The target was a Sphingorhabdus protein annotated as ribosomal protein L7/L12 C-terminal domain-containing protein.

Target sequence: MTGDGEFDWLSFALGLFAGVVLSWILNRRRKLQIEPVQPIEPRELHGDLKALVLLYRADGRKIEAIKLVREQLDCDLRTAKYLVEHVR

Starting nanobody, numbered sequentially along its chain: EVQLVESGGGLVQPGGSLTLSCAASGSTSGINIMAWYRQAPGKKRELVAGIGRSLIAEYMDSVKGRFTISRDNAKNSVYLQMNSLRAEDTAVYYCAAFATVPGPRLKPYWGQGTLVTVSS

Backbone model:
């Protein structure tokens, strides 16, 4: 395809590239640090999982209850901890 | 790895009794909860009863007062005493164990299941 002129595309492209790379790096660091789980649903535990969580808590094993919730719901630590702490 | 072997299933009349047994072998030191699940034809697998190392137990509502779960921590074995059996209790019963392993999640183990049929 045809080129368009003598404009200093190298300097312009390098500036745009540096800005994009920096923005991408900053966004990546922000994602790694502050990307929350997007909670659409998990208001409370119910059914079989609730029963098992209550069992673990009664046994004094809150950490295991959290691990169970992470396994069964495939969710992150923050969500699992919240669900275990607020089970009724 | 943990292996679970169930036994004790069979055919029983309504109102009868049956005792299920499950023995865990292998790397059992991390097992916390042992439980019984059941799955009737065309239905989802459901928790029947669970028991922790402290022998605290939980039961589904429909089996409370009829079923008793117990556990022998030294043998890594769990038992389900089923009394006053009903046709609706007909299912494949599965032993489950939930083990603490390195990492952020528990590791679930399942037995192969034992059939309980309650029929006239």
């Amino acid at each position: 395809m045809t080129g368009d002129g003598e404009f200093d595309w190298l300097s312009f492209a390098l500036g745009l590239f540096a800005g994009v790379v920096l923005s991408w790096i900053l966004n990546r660091r922000r994602k790694l640090q502050i990307e929350p789980v997007q909670p659409i649903e998990p208001r409370e535990l119910h059914g079989d999982l609730k029963a098992l969580v209550l069992l673990y808590r009664a046994d004094g094993r809150k950490i295991e209850a959290i691990k169970l919730v992470r396994e069964q719901l495939d969710c992150d630590l923050r969500t699992a901890k919240y669900l275990v702490e607020h089970v009724r | 790895e943990v292996q679970l072997v169930e036994s004790g299933g069979g055919l029983v009349q309504p109102g009868g009794s049956l005792t299920l047994s499950c023995a865990a072998s292998g790397s059992t030191s991390g097992i916390n909860i042992m439980a019984w699940y059941r799955q009737a034809p065309g239905k989802k697998r459901e928790l029947v009863a669970g028991i922790g190392r402290s022998l605290i137990a939980e039961y589904m509502d429909s089996v409370k007062g009829r079923f008793t779960i117990s556990r022998d921590n030294a043998k890594n074995s769990v038992y389900l005493q089923m009394n006053s059996l009903r046709a609706e209790d007909t299912a494949v019963y599965y032993c489950a164990a939930f083990a603490t392993v390195p990492g952020p999640r528990l590791k679930p183990y399942w037995g192969q299941g034992t059939l309980v049929t309650v029929s006239s």

All structures and outcomes here came from computational prediction rather than measurement.

## Mutant 1: positions 32 and 101

Bearing aspartate in place of Asn32 and isoleucine in place of Val101, the binder was predicted to bind less strongly than the starting baseline. Asn32 in CDR1 had rested against target Tyr56, while Val101 in CDR3 had only grazed target Lys67. The mutant could not be placed reliably, which left the cause open.

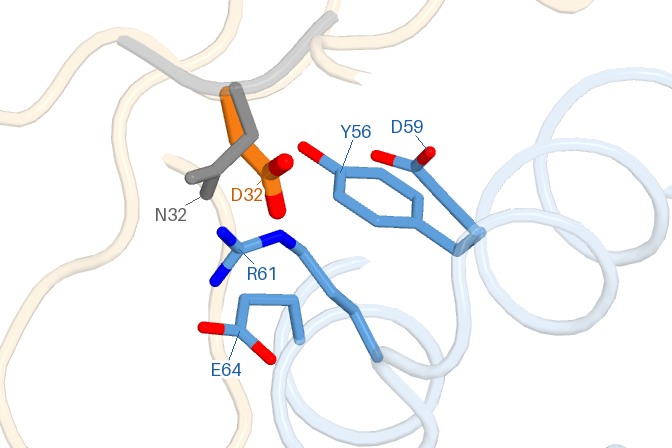
Aspartate in place of Asn32, overlaid on the earlier pose near target Tyr56, Asp59, Arg61 and Glu64, with the old side chain gray, the new one orange and target residues blue. Here and below, any dashes link polar atoms that lie close in one sampled model; the text goes by what most predictions agree on, which may be fewer bonds.

## Mutant 2: positions 32 and 98

For arginine in place of Asn32 and leucine in place of Phe98, binding was expected to hold about level, and the baseline stayed. In a different pose, Arg32 left target Tyr56 for a salt bridge with Asp59, close to the like-charged Arg61. Leu98 met target Leu55 instead of Leu52 and Leu68. Gains and losses may have cancelled.

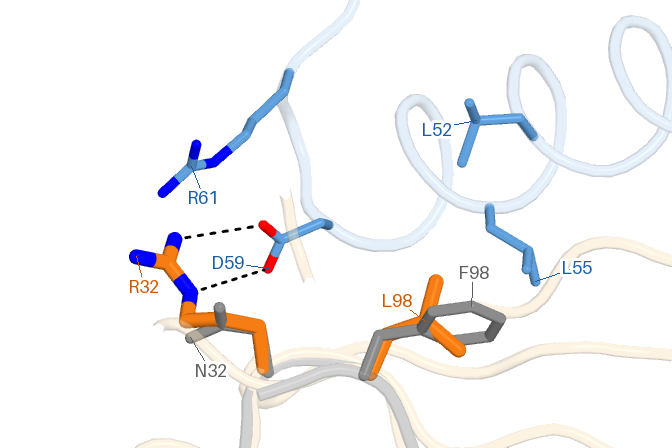
Arginine in place of Asn32 and leucine in place of Phe98 near target Leu52, Leu55, Asp59 and Arg61, with the old binder overlaid on the new pose.

## Mutant 3: positions 52 and 98

The edits were proline in place of Gly52 and glutamate in place of Phe98, and the computed verdict was strongly destabilizing for binding. No dependable pose emerged. Gly52 in CDR2 had brushed target Leu55 and Asp59, and Phe98 had lain against target Leu52 and Leu68. A charge among leucines was probably costly, though proline could also have distorted CDR2.

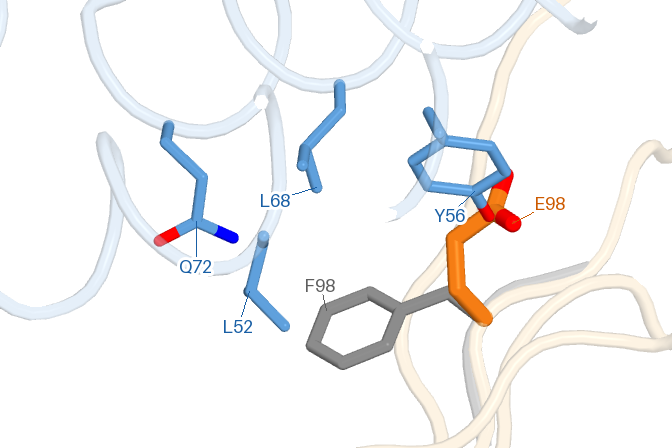
Glutamate in place of Phe98, overlaid on the earlier pose near target Leu52, Tyr56 and Leu68.

## Mutant 4: position 53

Proline in place of Arg53 yielded a looser predicted binder. A hydrogen bond from this CDR2 backbone to target Asp59 gave way to faint contact with Asp59 and Arg61. Proline has no amide hydrogen and restricts the backbone, either of which could explain the loss.

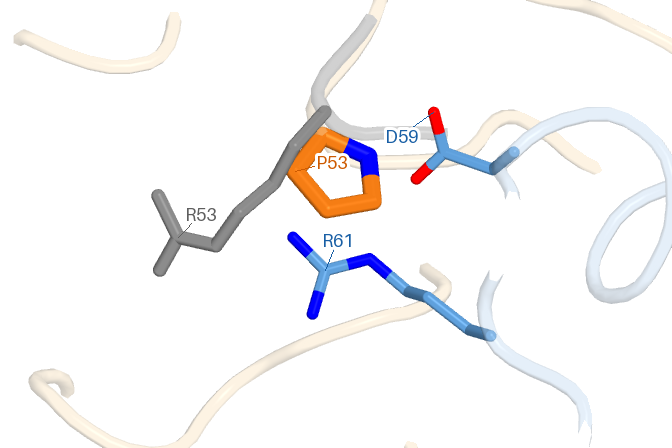
Proline in place of Arg53, beside target Asp59 and Arg61.

## Mutant 5: positions 32 and 52

With arginine in place of Asn32 and lysine in place of Gly52, the binder was predicted to bind far less strongly. Its position on the target became uncertain. Arg32 had been tolerated alongside Leu98, so lysine crowding target Leu55 and Asp59 was a plausible cause, though it was not tested alone.

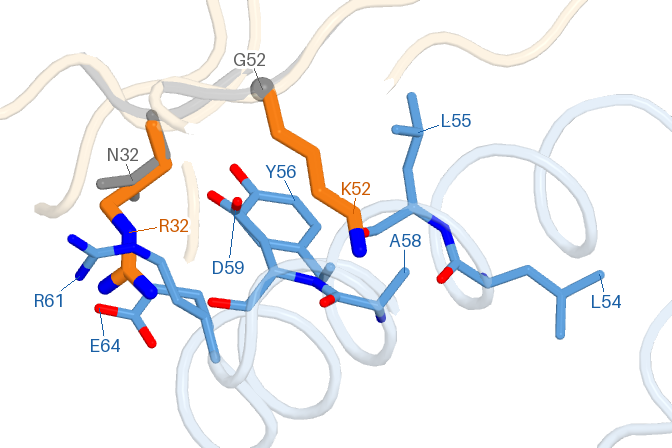
Arginine in place of Asn32 and lysine in place of Gly52, overlaid on the earlier pose near target Leu55, Tyr56, Asp59 and Arg61.

## Mutant 6: positions 103 and 104

For glutamine in place of Gly103 and glycine in place of Pro104, binding was expected to rise. The backbone hydrogen bond to target Lys67 moved from position 103 to 104, where proline had leaned on target Arg70, and Gln103 found no lasting partner. A more flexible CDR3 may have settled better.

Elsewhere, Asn32 gained a hydrogen bond to target Arg61, although the binder's Arg53 also came near that positive charge. Leu47, Phe98 and Arg105 lost contact with target Leu52, Leu68 and Arg70, respectively. Both edits entered the baseline.

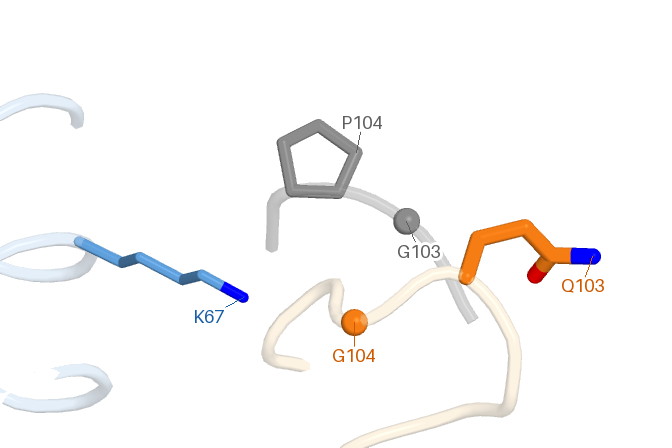
Glutamine in place of Gly103 and glycine in place of Pro104 near target Lys67, with the old binder overlaid on the new pose.

## Mutant 7: positions 32 and 52

Leucine in place of Asn32 with threonine in place of Gly52 was computed to be strongly destabilizing for binding. No trustworthy complex was obtained. A leucine side chain could not reproduce the hydrogen bond to target Arg61, and branched threonine may have fitted poorly beside target Leu55 and Asp59.

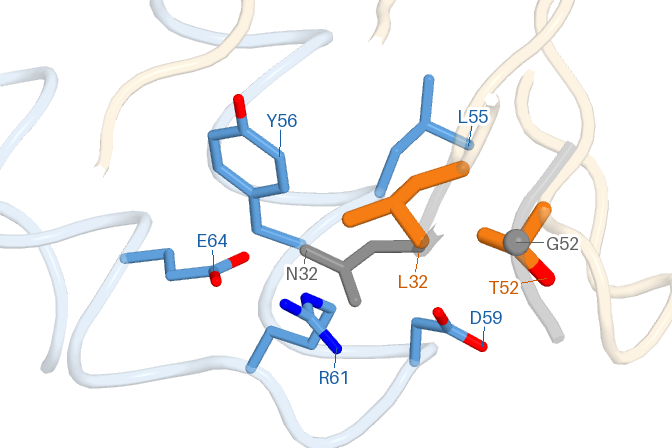
Leucine in place of Asn32 and threonine in place of Gly52, with target Leu55, Tyr56, Asp59 and Arg61.

## Mutant 8: positions 98 and 107

Serine in place of Phe98 and leucine in place of Lys107 yielded a much looser predicted binder. The pose shifted, and Ser98 gave up target Leu52 and only skimmed Tyr56. Position 107, previously without a regular partner, now covered target Leu52, but this apparently did not make up for the lost hydrophobic side chain at 98.

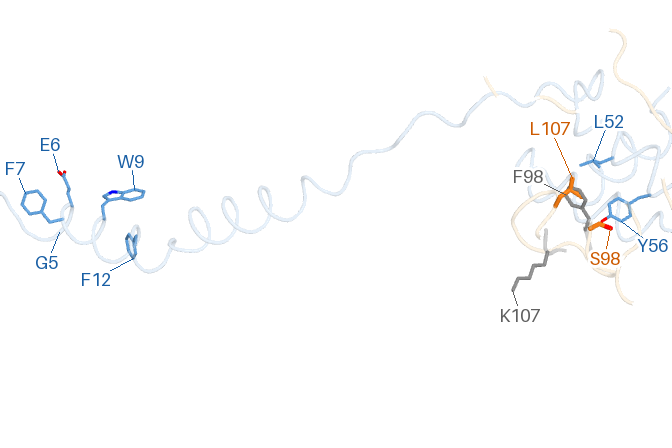
Serine in place of Phe98 and leucine in place of Lys107, with target residues including Phe12, Leu52 and Tyr56.

## Mutant 9: position 98

Bearing leucine in place of Phe98 as its only edit, the binder was predicted to bind more strongly. Leu98 kept the contact with target Leu52, while Asn32 switched its hydrogen bond from target Arg61 to Tyr56. A smaller but still hydrophobic side chain may have let the surfaces fit more closely. Leu98 joined the baseline.

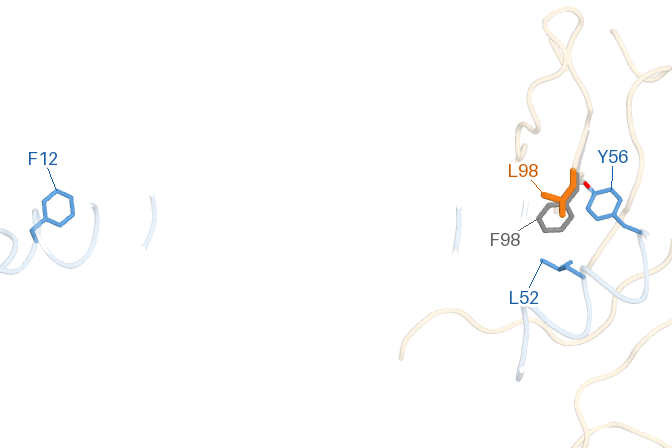
Leucine in place of Phe98, with target Phe12, Leu52 and Tyr56.

## Mutant 10: position 58

For alanine in place of Glu58, binding was expected to fall sharply. This CDR2 glutamate had spanned target Leu54 and Leu55, whereas alanine reached only Leu55. Despite its charge, glutamate has a nonpolar stem that can lie against leucines, and that reach probably mattered.

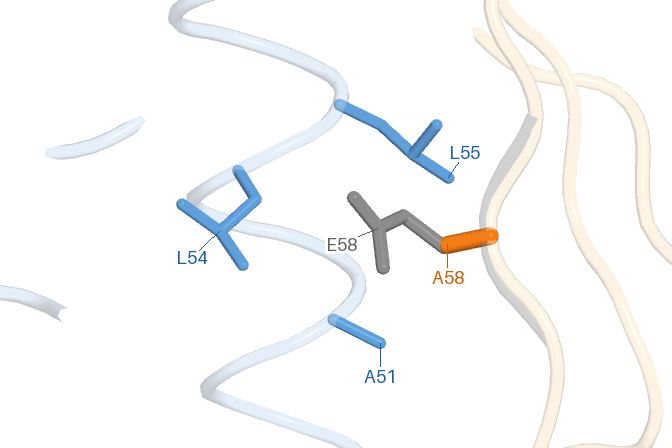
Alanine in place of Glu58, with target Ala51, Leu54 and Leu55.

## Mutant 11: positions 50 and 58

The edits were isoleucine in place of Gly50 and leucine in place of Glu58, and the predicted verdict was a large loss of binding. The new contacts could not be established. Leucine might seem suited to target Leu54 and Leu55, but Gly50 had already just reached Leu55, so isoleucine may have lacked room. Neither edit could be singled out.

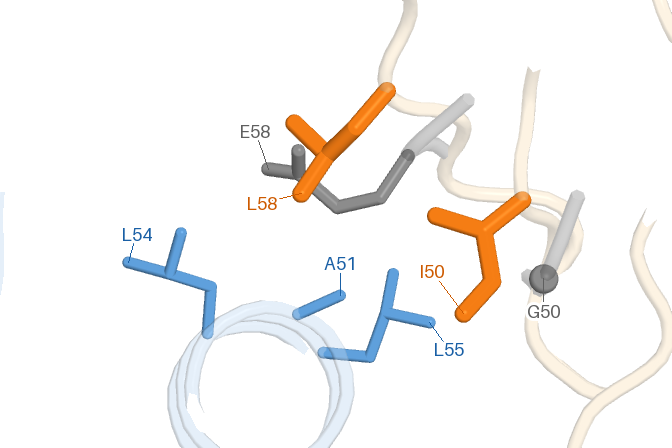
Isoleucine in place of Gly50 and leucine in place of Glu58, with target Ala51, Leu54 and Leu55.

## Mutant 12: positions 52 and 103

Asparagine in place of Gly52 and glycine in place of Gln103 yielded a tighter predicted binder. Where glycine had hardly met the target, Asn52 nestled against target Leu55 and Asp59 and hydrogen-bonded to the Leu55 backbone. Position 103 made no persistent contact either way. This pointed to Asn52, although an effect of glycine on the loop was not excluded. Both edits were carried forward.

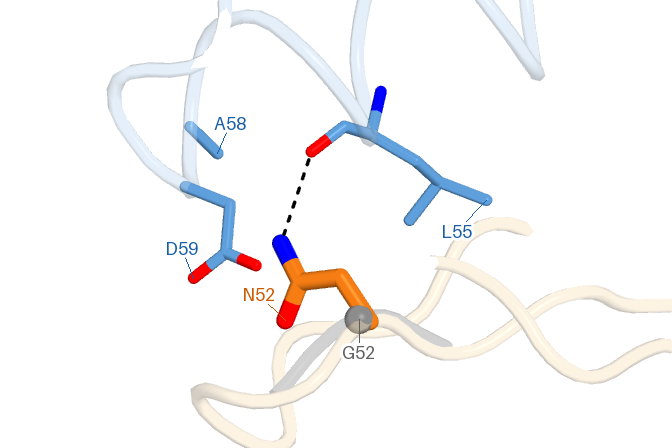
Asparagine in place of Gly52, with target Leu55, Ala58 and Asp59.

## Mutant 13: positions 54 and 58

With glycine in place of both Ser54 and Glu58, the binder was predicted to bind far less strongly. It had no well-defined placement. Ser54 had hydrogen-bonded to target Asp59 through its backbone and side chain, and Glu58 had covered target Leu54 and Leu55. Removing both side chains probably cost contacts and slackened CDR2.

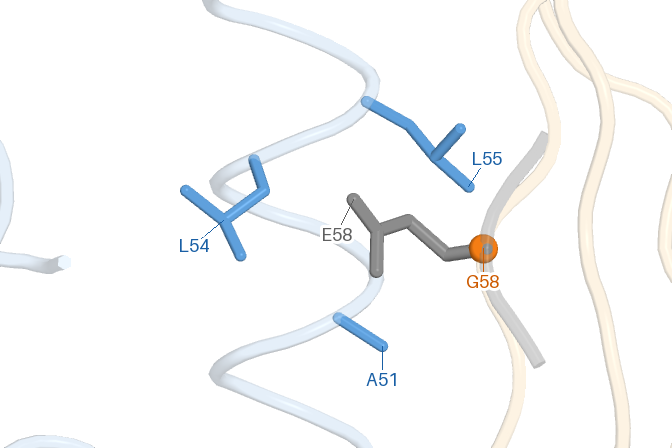
Glycine in place of Glu58, with target Ala51, Leu54 and Leu55.

## Mutant 14: positions 32 and 104

For leucine in place of Asn32 and asparagine in place of Gly104, binding was expected to fall steeply. Leu32 touched target Tyr56, Arg61 and Glu64 but lacked the hydrogen bond to Tyr56. Asn104 kept the backbone bond to target Lys67. A nonpolar side chain in polar surroundings at 32 was a likely cost, as was reduced flexibility at 104.

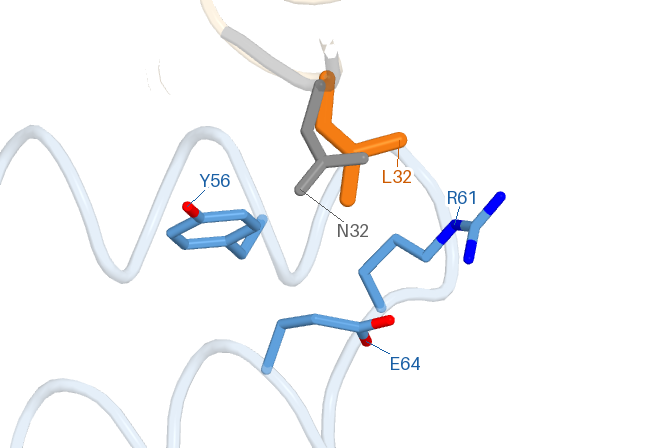
Leucine in place of Asn32 near target Tyr56, Arg61 and Glu64, with the old binder overlaid on the new pose.

## Mutant 15: positions 98 and 100

Phenylalanine in place of Leu98 with lysine in place of Thr100 was computed to be strongly destabilizing for binding. Phe98 still met target Leu52, but position 100 traded a light touch on target Glu64 for a positive charge near Lys67. Asn32 lost its hydrogen bond to target Tyr56, and Arg53 and Ser54 lost their backbone bonds to target Asp59. Bulk and repulsion may both have contributed.

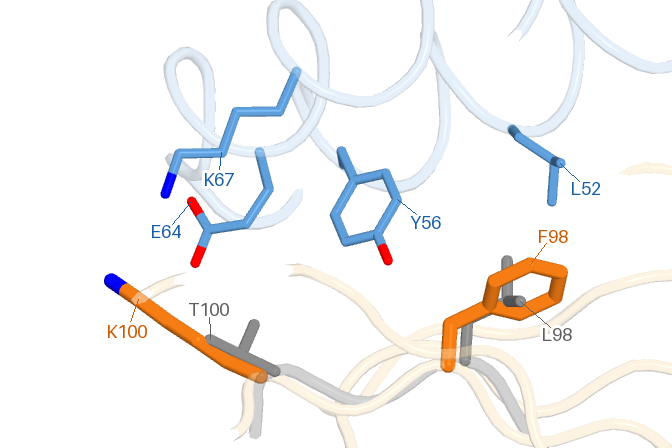
Phenylalanine in place of Leu98 and lysine in place of Thr100, with target Leu52, Tyr56, Glu64 and Lys67.

## Mutant 16: position 98

Valine in place of Leu98 yielded a far looser predicted binder, with no reliable pose. Valine is shorter and branches nearer the backbone, so it may have failed to reach target Leu52 as leucine had. Hydrophobicity alone seemed insufficient here.

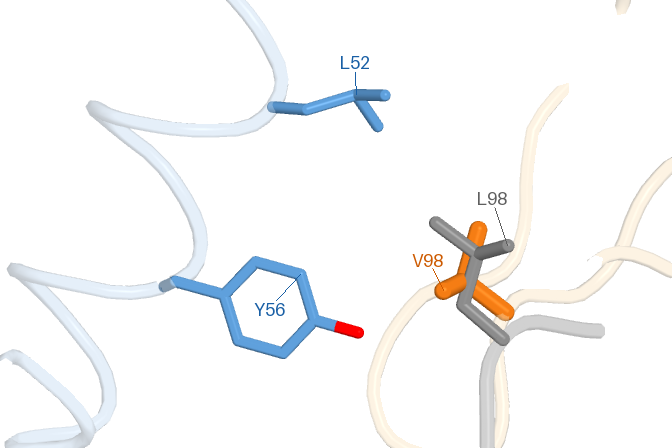
Valine in place of Leu98, with target Leu52 and Tyr56.

## Mutant 17: positions 32 and 58

Bearing arginine in place of Asn32 and valine in place of Glu58, the binder was predicted to bind much less strongly. The complex was too uncertain to read. Arginine may have disrupted the hydrogen bond to target Tyr56 and repelled Arg61, while valine, like alanine, may have fallen short of target Leu54.

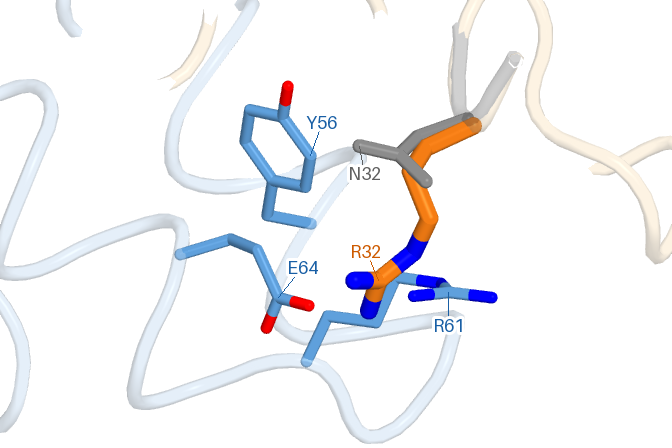
Arginine in place of Asn32, overlaid on the earlier pose near target Tyr56, Arg61 and Glu64.

## Mutant 18: positions 100 and 106

For valine in place of Thr100 and tryptophan in place of Leu106, binding was expected to drop far below the baseline. Val100 pressed against target Glu64. Trp106 kept target Leu68 but exchanged contact with Glu64 and Lys67 for hydrogen bonds to Tyr56 and, through the backbone, Glu71. Meanwhile Asn32 and Arg53 lost their bonds to target Tyr56 and Asp59, and Asn52 its packing against target Leu55. The large ring may have displaced the other loops.

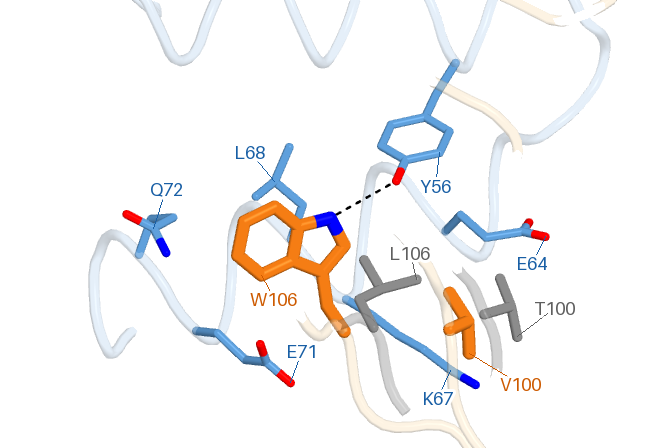
Valine in place of Thr100 and tryptophan in place of Leu106, with target Tyr56, Glu64, Lys67, Leu68 and Glu71.

## Mutant 19: positions 32 and 104

The edits were tyrosine in place of Asn32 and aspartate in place of Gly104, and the computed verdict was strongly destabilizing for binding. Asp104 retained the backbone bond to target Lys67, and Leu98 gained contact with target Tyr56. Tyr32 hydrogen-bonded to target Asp59 instead of Tyr56, possibly competing with CDR2: Asn52 no longer lay against target Leu55 and Asp59, and Arg53 lost its bond to that aspartate.

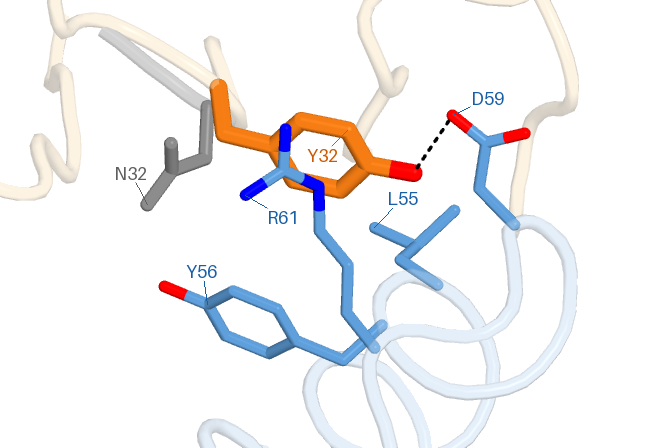
Tyrosine in place of Asn32 near target Leu55, Tyr56, Asp59 and Arg61, with the old binder overlaid on the new pose.

## What the predictions favored

Mutant 12 was the best design overall, with a confidently modelled interface and far stronger predicted binding than the start. It carried asparagine in place of Gly52, leucine in place of Phe98 and glycine in place of Pro104, with position 103 back at glycine.

Final sequence: EVQLVESGGGLVQPGGSLTLSCAASGSTSGINIMAWYRQAPGKKRELVAGINRSLIAEYMDSVKGRFTISRDNAKNSVYLQMNSLRAEDTAVYYCAALATVPGGRLKPYWGQGTLVTVSS

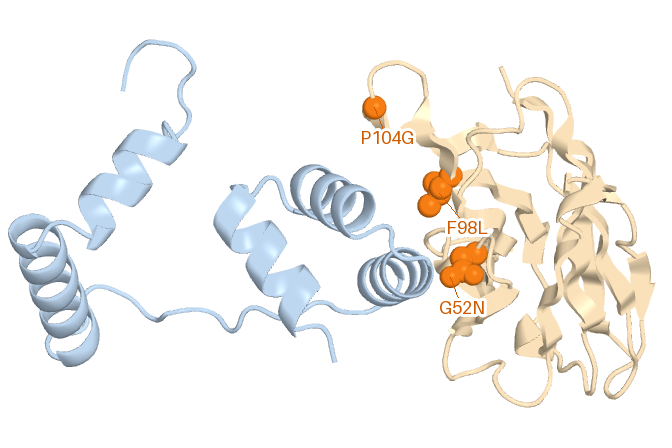
The final complex, with the target pale blue, the binder pale orange and side chains that differ from the start as orange spheres.

The predictions favored a binder that covered the leucines of this mostly helical site with medium-sized hydrophobic side chains. Ile33 lay on target Leu52, Leu55 and Tyr56, Leu98 on target Leu52, and Leu106 on target Glu64, Lys67 and Leu68. At position 98, leucine did better than both phenylalanine and valine. Glu58 supplied the length to span target Leu54 and Leu55, and Ile56 covered target Ala58.

Around that patch, the preference was for compact polar side chains and backbone hydrogen bonds. Asn32 bonded to target Tyr56, Asn52 to the backbone of target Leu55, and Ser54 and the Arg53 backbone to target Asp59. Further backbone bonds linked Gly104 to target Lys67 and framework Leu47 to target Asp48.

Single edits argued against proline at binder position 53, alanine at 58 and valine at 98. Paired edits suggested, less certainly, avoiding polar residues at 98, bulk at 50 or 106, positive charge at 100 and replacements for Asn32. New contacts did not improve predicted binding when they came at the expense of the hydrogen bonds between CDR2 and target Asp59.